# Mutations in a minibinder against XisI

The target was the bacterial XisI protein.

Target sequence: MDRIAKYREIVQKVVREYATHKPYHGQIDIGTIIDSERDRYLVLQVGWDEVRRVHGCTVHIDIISDKVWIQYDGSSYPVAEALMEAGIPREDIVLGFHPENLRQYTGFAVS

Starting binder: GERISEGFIVELGKFRGIYYLVLIDDDGYHRAYLYFDRSKADDEILEEMIRVMLRQFFSPEELDSVVEKALNYTLRKIAEQ

All structures and binding effects here were predicted by a model, and experiments might show something different.

## Phenylalanine in place of Ile45

Ile45, in the binder's first helix, rested against the target's Tyr105. With phenylalanine in its place, the mutant was predicted to bind far worse than the starting binder, which remained the working design.

The new ring still met Tyr105, so the contacts alone did not explain the drop. A rigid aromatic side chain may have been too bulky for a space that suited isoleucine.

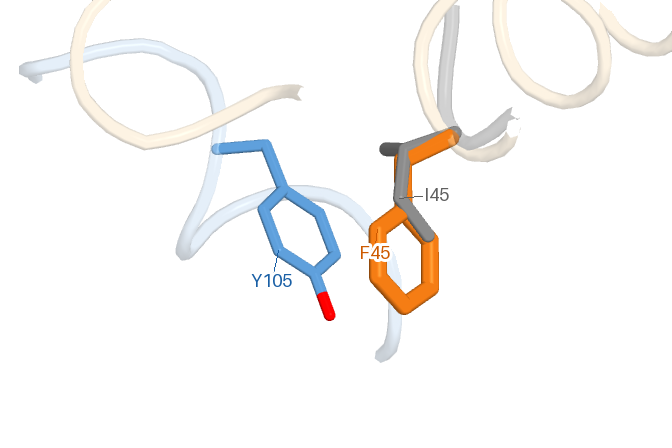
Phenylalanine in place of Ile45 beside target Tyr105, with the old side chain gray, the new one orange and the target residue blue. These views use one predicted model apiece and draw its polar contacts as dashes; the description keeps to bonds found in a majority of the models.

## Methionine in place of Phe36

Phe36, on the binder's fourth strand, only grazed the target's Tyr105 and Thr106. Methionine in its place left predicted binding about the same, and phenylalanine stayed.

Methionine made equally faint contact with those residues, suggesting that the interface depended little on an aromatic ring here.

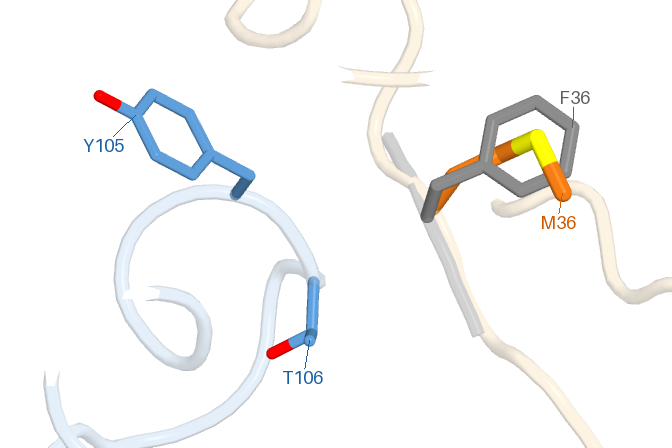
Methionine in place of Phe36, with target Tyr105 and Thr106.

## Leucine in place of Phe15

Phe15, on the binder's second strand, lay across Glu81, Met84 and Glu85 of a target helix. The mutant with leucine there was about as likely to bind, by the model, and was not carried forward.

Leucine kept the contacts with Glu81 and Met84 and exchanged Glu85 for the target's Ala80, while the binder's Arg16 gained a salt bridge to Glu81. A nonpolar side chain that still reached Met84 could apparently stand in for the ring.

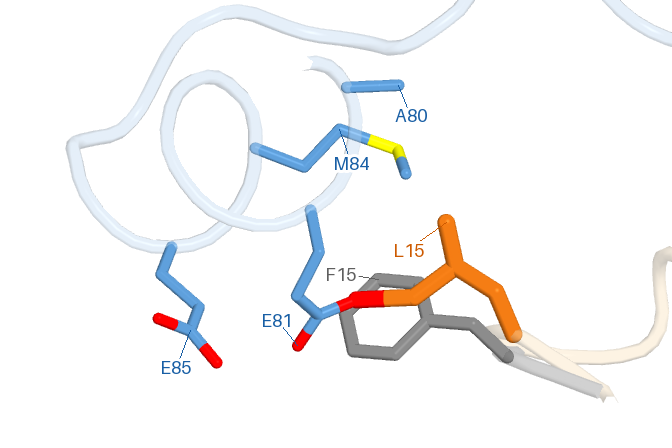
Leucine in place of Phe15, with target Ala80, Glu81, Met84 and Glu85.

## Histidine in place of Tyr20

Tyr20, on the binder's third strand, touched the target's Pro78 and hydrogen-bonded to its Glu81. With histidine in place of Tyr20, the mutant was predicted to bind better and became the working design.

Histidine kept the hydrogen bond to Glu81 and gave up the contact with Pro78. Its smaller ring can also donate a hydrogen bond to a carboxylate and may have fitted more easily, although no new contact accounted for the gain.

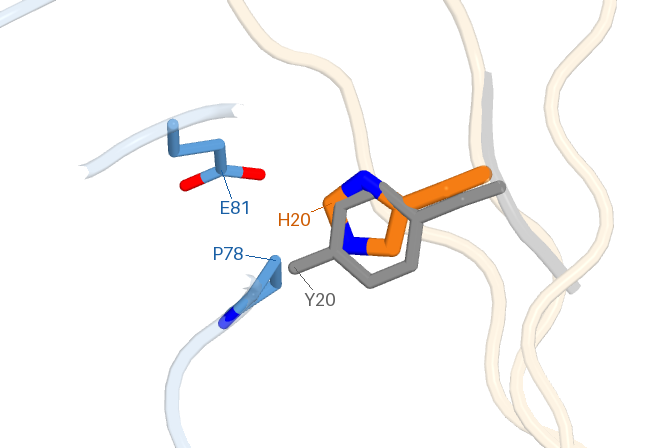
Histidine in place of Tyr20, with target Pro78 and Glu81.

## Valine in place of Tyr33

Tyr33, on the binder's fourth strand, nestled against the target's Asp73, Pro78 and Phe97 and hydrogen-bonded to the backbone of its Ser75. Valine in this position made the binder less likely to bind, by the model, so tyrosine was retained.

Only the contact with Phe97 survived. Valine is short and its side chain cannot form hydrogen bonds, so the likely cost was the lost attachment to the target's stretch from Asp73 to Ser75.

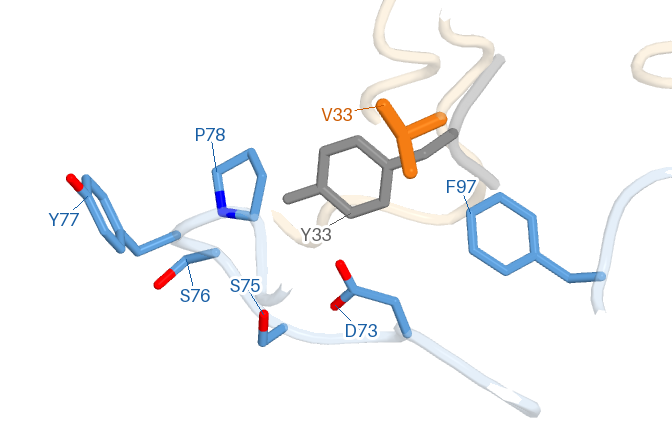
Valine in place of Tyr33, with target Asp73, Ser75, Ser76, Tyr77, Pro78 and Phe97.

## Tyrosine in place of Ile18

Ile18, on the binder's third strand, leaned on Arg90 in a target loop. The mutant carrying tyrosine there was inferior by the score and was set aside.

Tyrosine touched Arg90 and also reached the target's Gly107, but the backbone of the binder's Arg16 lost its hydrogen bond to Arg90. The large ring may have nudged those partners apart, costing more than its added contact returned.

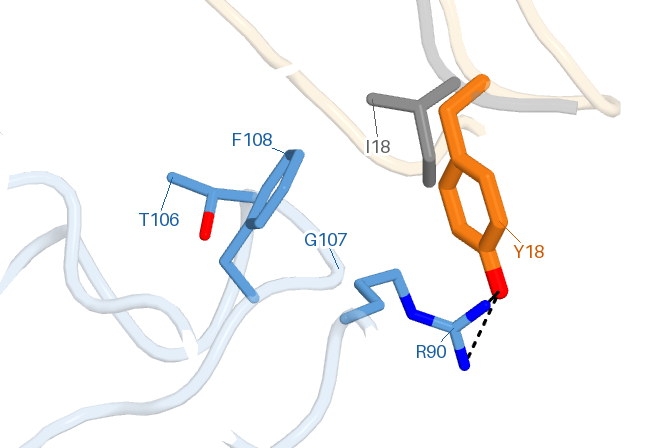
Tyrosine in place of Ile18, with target Arg90, Thr106, Gly107 and Phe108.

## Phenylalanine in place of Tyr29

Tyr29, in a binder loop, had hydrogen-bonded to the target's Arg52 in the starting complex, but in the working design it lay against the target's Tyr24. Phenylalanine in its place, which removed only the hydroxyl group, made no clear difference to predicted binding and was not kept.

The ring lost its hold on Tyr24 and merely brushed Arg52. Contacts that shifted so readily probably contributed little.

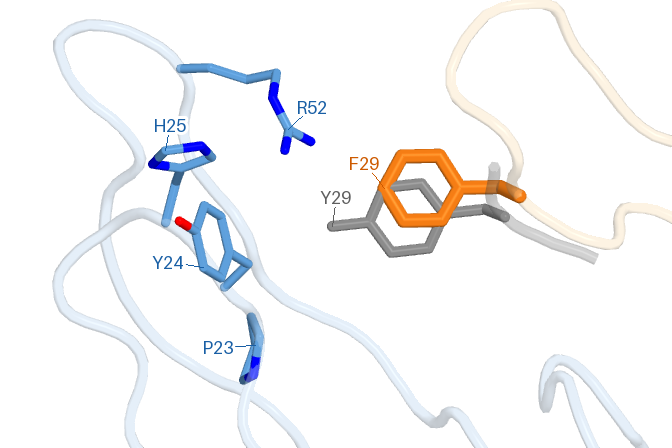
Phenylalanine in place of Tyr29, with target Pro23, Tyr24, His25 and Arg52.

## Glutamine in place of Leu34

Leu34, on the binder's fourth strand, sat against the target's His98. With glutamine in its place, the mutant was far less likely to bind, by the model, and the working design kept leucine.

Glutamine stayed in contact with His98 and formed a hydrogen bond to it, but the neighboring binder residue, Tyr35, lost its backbone hydrogen bond to that same histidine. The polar amide probably both weakened a nonpolar contact and disturbed the way the strand lay on the target.

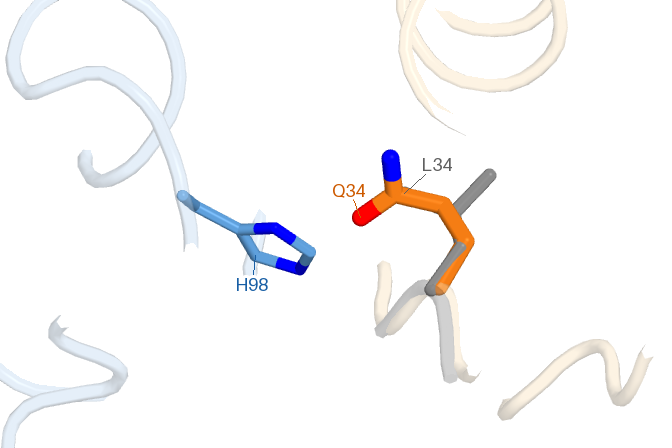
Glutamine in place of Leu34, with target His98.

## Arginine in place of Ala41

Ala41, in a binder loop, made only glancing contact with the target's Tyr105. The mutant with arginine there was predicted to bind much worse and was dropped.

Arginine found no lasting partner on the target, although the binder's Ile18 gained contacts with the target's Gly107 and Phe108. These changes did not explain so large a loss. A long, charged side chain may have unsettled a loop shaped around a small one.

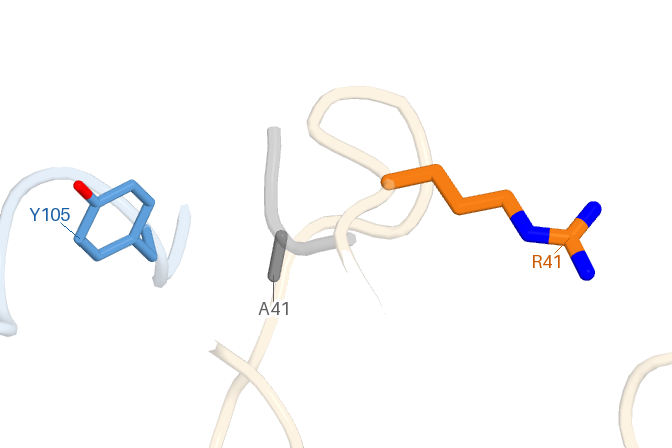
Arginine in place of Ala41, with target Tyr105.

## Methionine in place of Asp27

Asp27, in a binder loop, lay just within reach of the target's Tyr24. Methionine in its place gave a mutant that was comparable by the score, and the working design did not change.

Methionine engaged Tyr24 no more closely. Since trading a negative charge for a nonpolar chain mattered so little, this position probably lay at the margin of the interface.

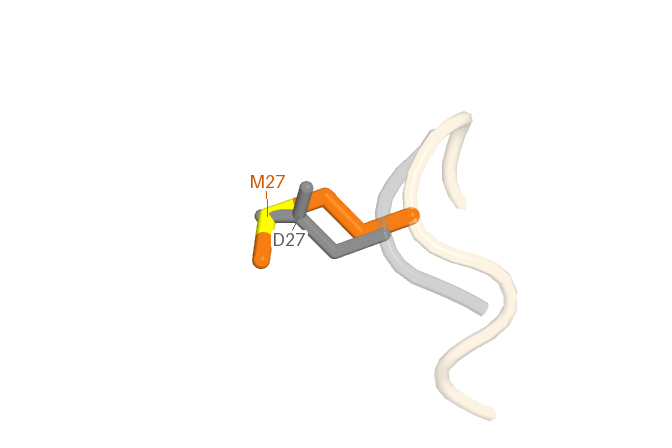
Methionine in place of Asp27, with no target residue near enough to be drawn.

## Asparagine in place of Tyr33

The binder's Tyr33 touched the target's Asp73, Pro78 and Phe97 and hydrogen-bonded to the backbone of Ser75. With asparagine at this strand position, the mutant was predicted to bind about as well as the working design, which kept its tyrosine.

Asparagine held on to Phe97 and made a hydrogen bond to the backbone of Asp73, while the binder's His20 picked up the contact with Pro78. Valine had also touched Phe97 but offered no such bond. Together, these mutants suggested that a polar link to the target's backbone mattered more here than ring size.

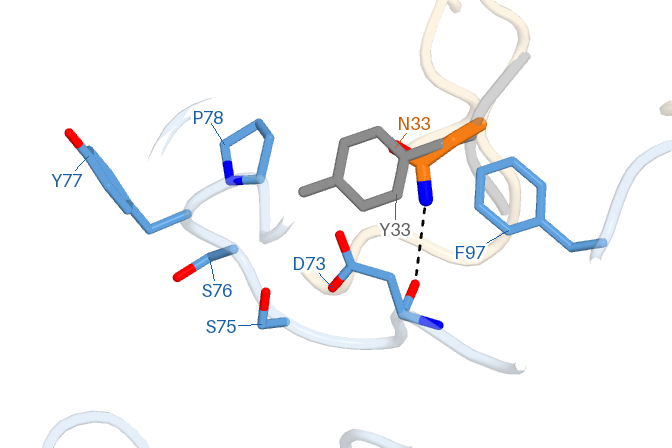
Asparagine in place of Tyr33, with target Asp73, Ser75, Ser76, Tyr77, Pro78 and Phe97.

## Leucine in place of Ile18

On the third strand, the binder's Ile18 bore against the target's Arg90. Its isomer leucine left the binder about equally likely to bind, by the model, and was not adopted.

Leucine touched Arg90 along with the target's Gly107 and Phe108. The binder's Tyr35 gained a hydrogen bond to target Glu81 but lost contact with target Phe97, so gains and losses may have canceled. Unlike tyrosine at position 18, leucine spared the bond between binder Arg16 and Arg90, which could explain why it was tolerated.

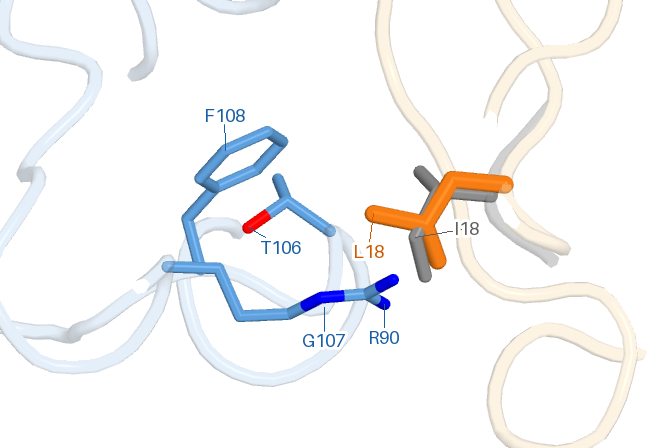
Leucine in place of Ile18, with target Arg90, Thr106, Gly107 and Phe108.

## Histidine in place of Phe15

From the second strand, the binder's Phe15 covered the target's Glu81, Met84 and Glu85. The mutant with histidine in its place was inferior by the score, and phenylalanine remained.

Histidine touched both glutamates and hydrogen-bonded to Glu85, but it no longer met Met84. A polar bond that must compete with water was probably poor compensation for the nonpolar contact that phenylalanine and leucine had shared.

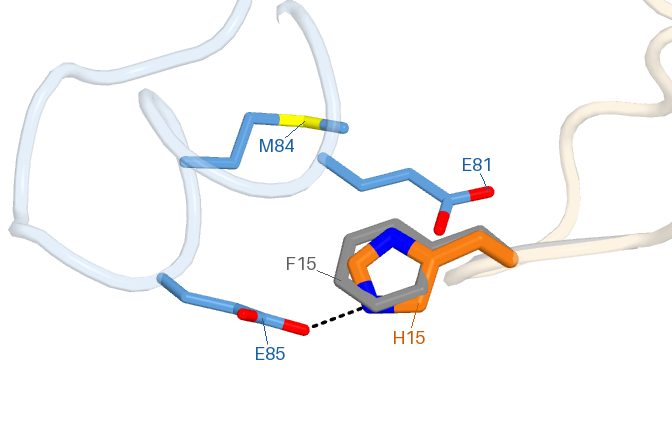
Histidine in place of Phe15, with target Glu81, Met84 and Glu85.

## Serine in place of Ile45

Ile45 of the binder's first helix adjoined the target's Tyr105. With serine there, the mutant was predicted to bind worse and was discarded.

Serine still touched Tyr105. The binder's Ala41 also settled against that tyrosine, and its Glu48 against the target's Leu102, so lost partners were not the explanation. Serine offers little nonpolar surface and tends to weaken helices. Taken with the phenylalanine mutant, this result pointed to a need for a medium-sized hydrophobic side chain.

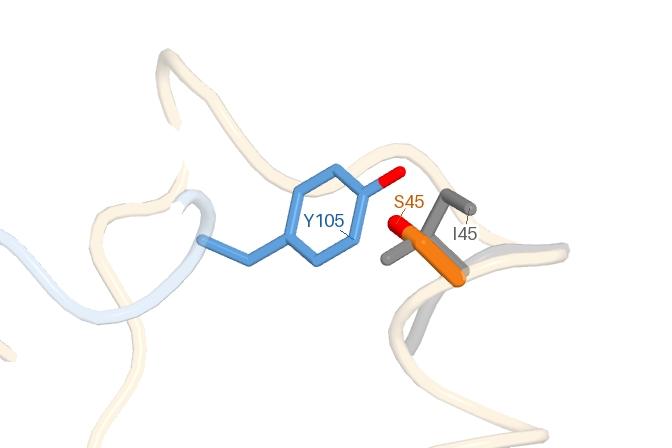
Serine in place of Ile45, with target Tyr105.

## Histidine in place of Leu34

The binder's Leu34 gave the fourth strand a nonpolar contact with the target's His98. Histidine in its place made the mutant less likely to bind, by the model, and leucine stayed.

Like glutamine, the new histidine touched His98 and hydrogen-bonded to it. This time the backbone bond from the binder's Tyr35 survived, perhaps explaining the smaller penalty. Both mutants suggested that leucine's nonpolar surface was worth more here than an added side-chain hydrogen bond.

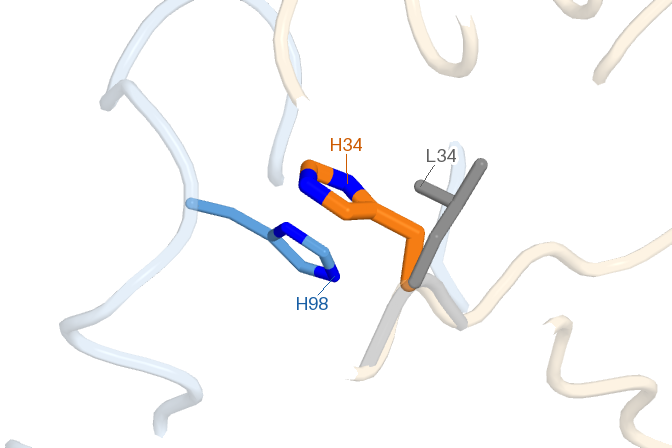
Histidine in place of Leu34, with target His98.

## Isoleucine in place of Phe15

The binder's Phe15 spanned Glu81, Met84 and Glu85 on the target helix. The mutant with isoleucine at this strand position was predicted to bind worse and was not carried forward.

Isoleucine touched the target's Pro78 and Glu81, leaving Met84 and Glu85. The binder's Arg16 gained a salt bridge to Glu81, as it had with leucine. Hydrophobicity alone therefore seemed insufficient: the side chains that fared best here, phenylalanine and leucine, were the ones that reached Met84.

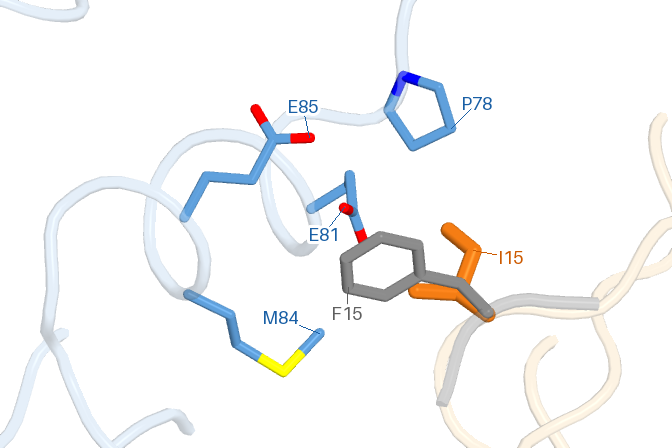
Isoleucine in place of Phe15, with target Pro78, Glu81, Met84 and Glu85.

## Tryptophan in place of Tyr35

Tyr35, on the binder's fourth strand, sat among the target's Ala80, Leu95, Phe97 and Phe108, with its backbone hydrogen-bonded to the target's His98. With tryptophan in place of Tyr35, the mutant was superior by the score. It became the working design, carrying His20 along.

Tryptophan preserved all those interactions and extended to the target's Pro78 and Glu81. Its broader indole ring probably filled this largely hydrophobic patch more completely without displacing the strand.

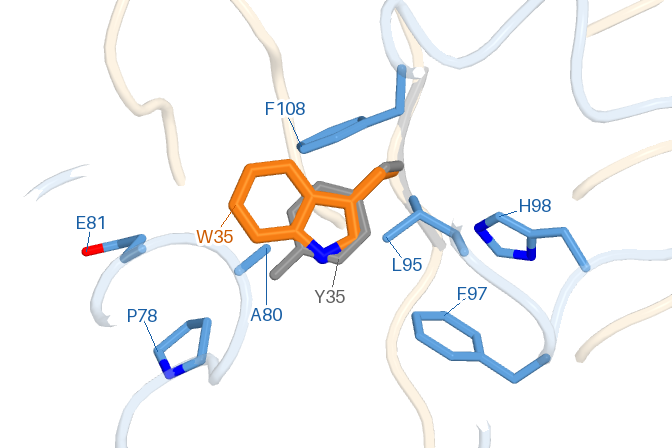
Tryptophan in place of Tyr35, with target Pro78, Ala80, Glu81, Leu95, Phe97, His98 and Phe108.

## Tyrosine in place of His30

His30, in a binder loop, lay against the target's Ser75 and Ser76 and hydrogen-bonded to the backbone of Ser75. Predicted binding was essentially unchanged with tyrosine in its place, so histidine was retained.

Tyrosine touched both serines but lacked the hydrogen bond. Meanwhile, the binder's Tyr29 came against the target's Arg52 and hydrogen-bonded to it, which may have offset the loss.

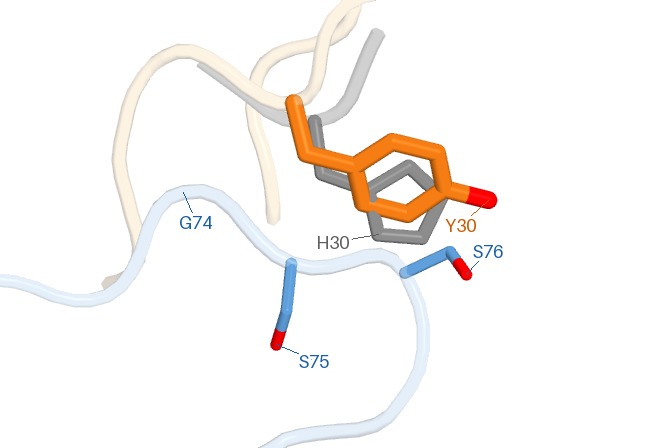
Tyrosine in place of His30, with target Gly74, Ser75 and Ser76.

## Glutamine in place of Arg55

Arg55, in the binder's first helix, had no persistent contact with the target. The mutant with glutamine there was about as likely to bind, by the model, and was not kept.

Glutamine did not engage the target either, so the charge at this position probably had little bearing on the interface.

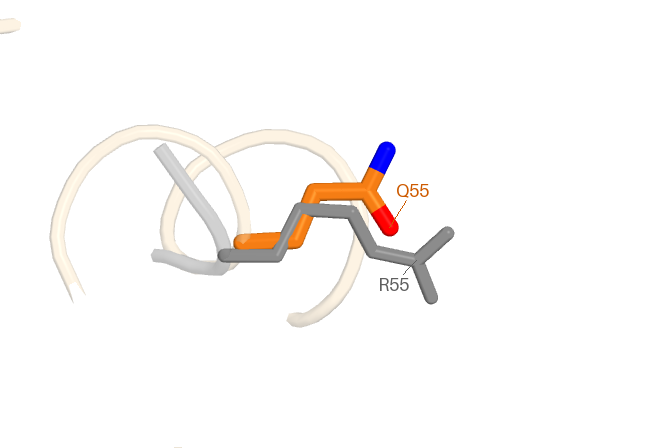
Glutamine in place of Arg55, with no target residue near enough to be drawn.

## The final design: histidine in place of Tyr20 and tryptophan in place of Tyr35

The best design overall carried His20 and Trp35. It was predicted to bind better than the starting binder, and its interface was modelled with confidence.

Final binder: GERISEGFIVELGKFRGIYHLVLIDDDGYHRAYLWFDRSKADDEILEEMIRVMLRQFFSPEELDSVVEKALNYTLRKIAEQ

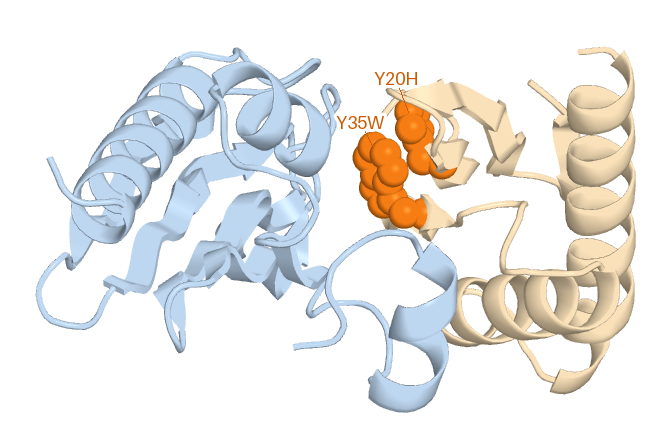
The whole final complex, with the target pale blue, the binder pale orange and the changed side chains, His20 and Trp35, as orange spheres.

## What the predictions favored against XisI

The predictions favored an interface built around the binder's fourth strand. Position 35 did best with a large aromatic side chain against the target's Ala80, Leu95, Phe97 and Phe108, and with its backbone bonded to target His98. Position 34 favored nonpolar leucine beside that histidine. Position 33 accepted tyrosine or asparagine, each able to touch Phe97 while hydrogen-bonding to the target's backbone.

Around this strand, binder position 15 favored a hydrophobic side chain that reached target Met84, position 18 an aliphatic one beside target Arg90, and position 45 a medium-sized hydrophobic one against target Tyr105. Histidine was preferred to tyrosine at position 20, although it had no steady target contact in the final complex and its advantage remained unexplained. Binder positions 27, 29, 30, 36 and 55 each tolerated the one mutation tried.

The predictions argued against bulky rings at binder positions 18 and 45, serine at 45, polar side chains at 34, valine at 33, arginine at 41, and residues at 15 that left Met84 uncovered. Above all, an extra contact or hydrogen bond did not by itself improve predicted binding, particularly when it came at the expense of an existing backbone bond or a well-fitted nonpolar contact.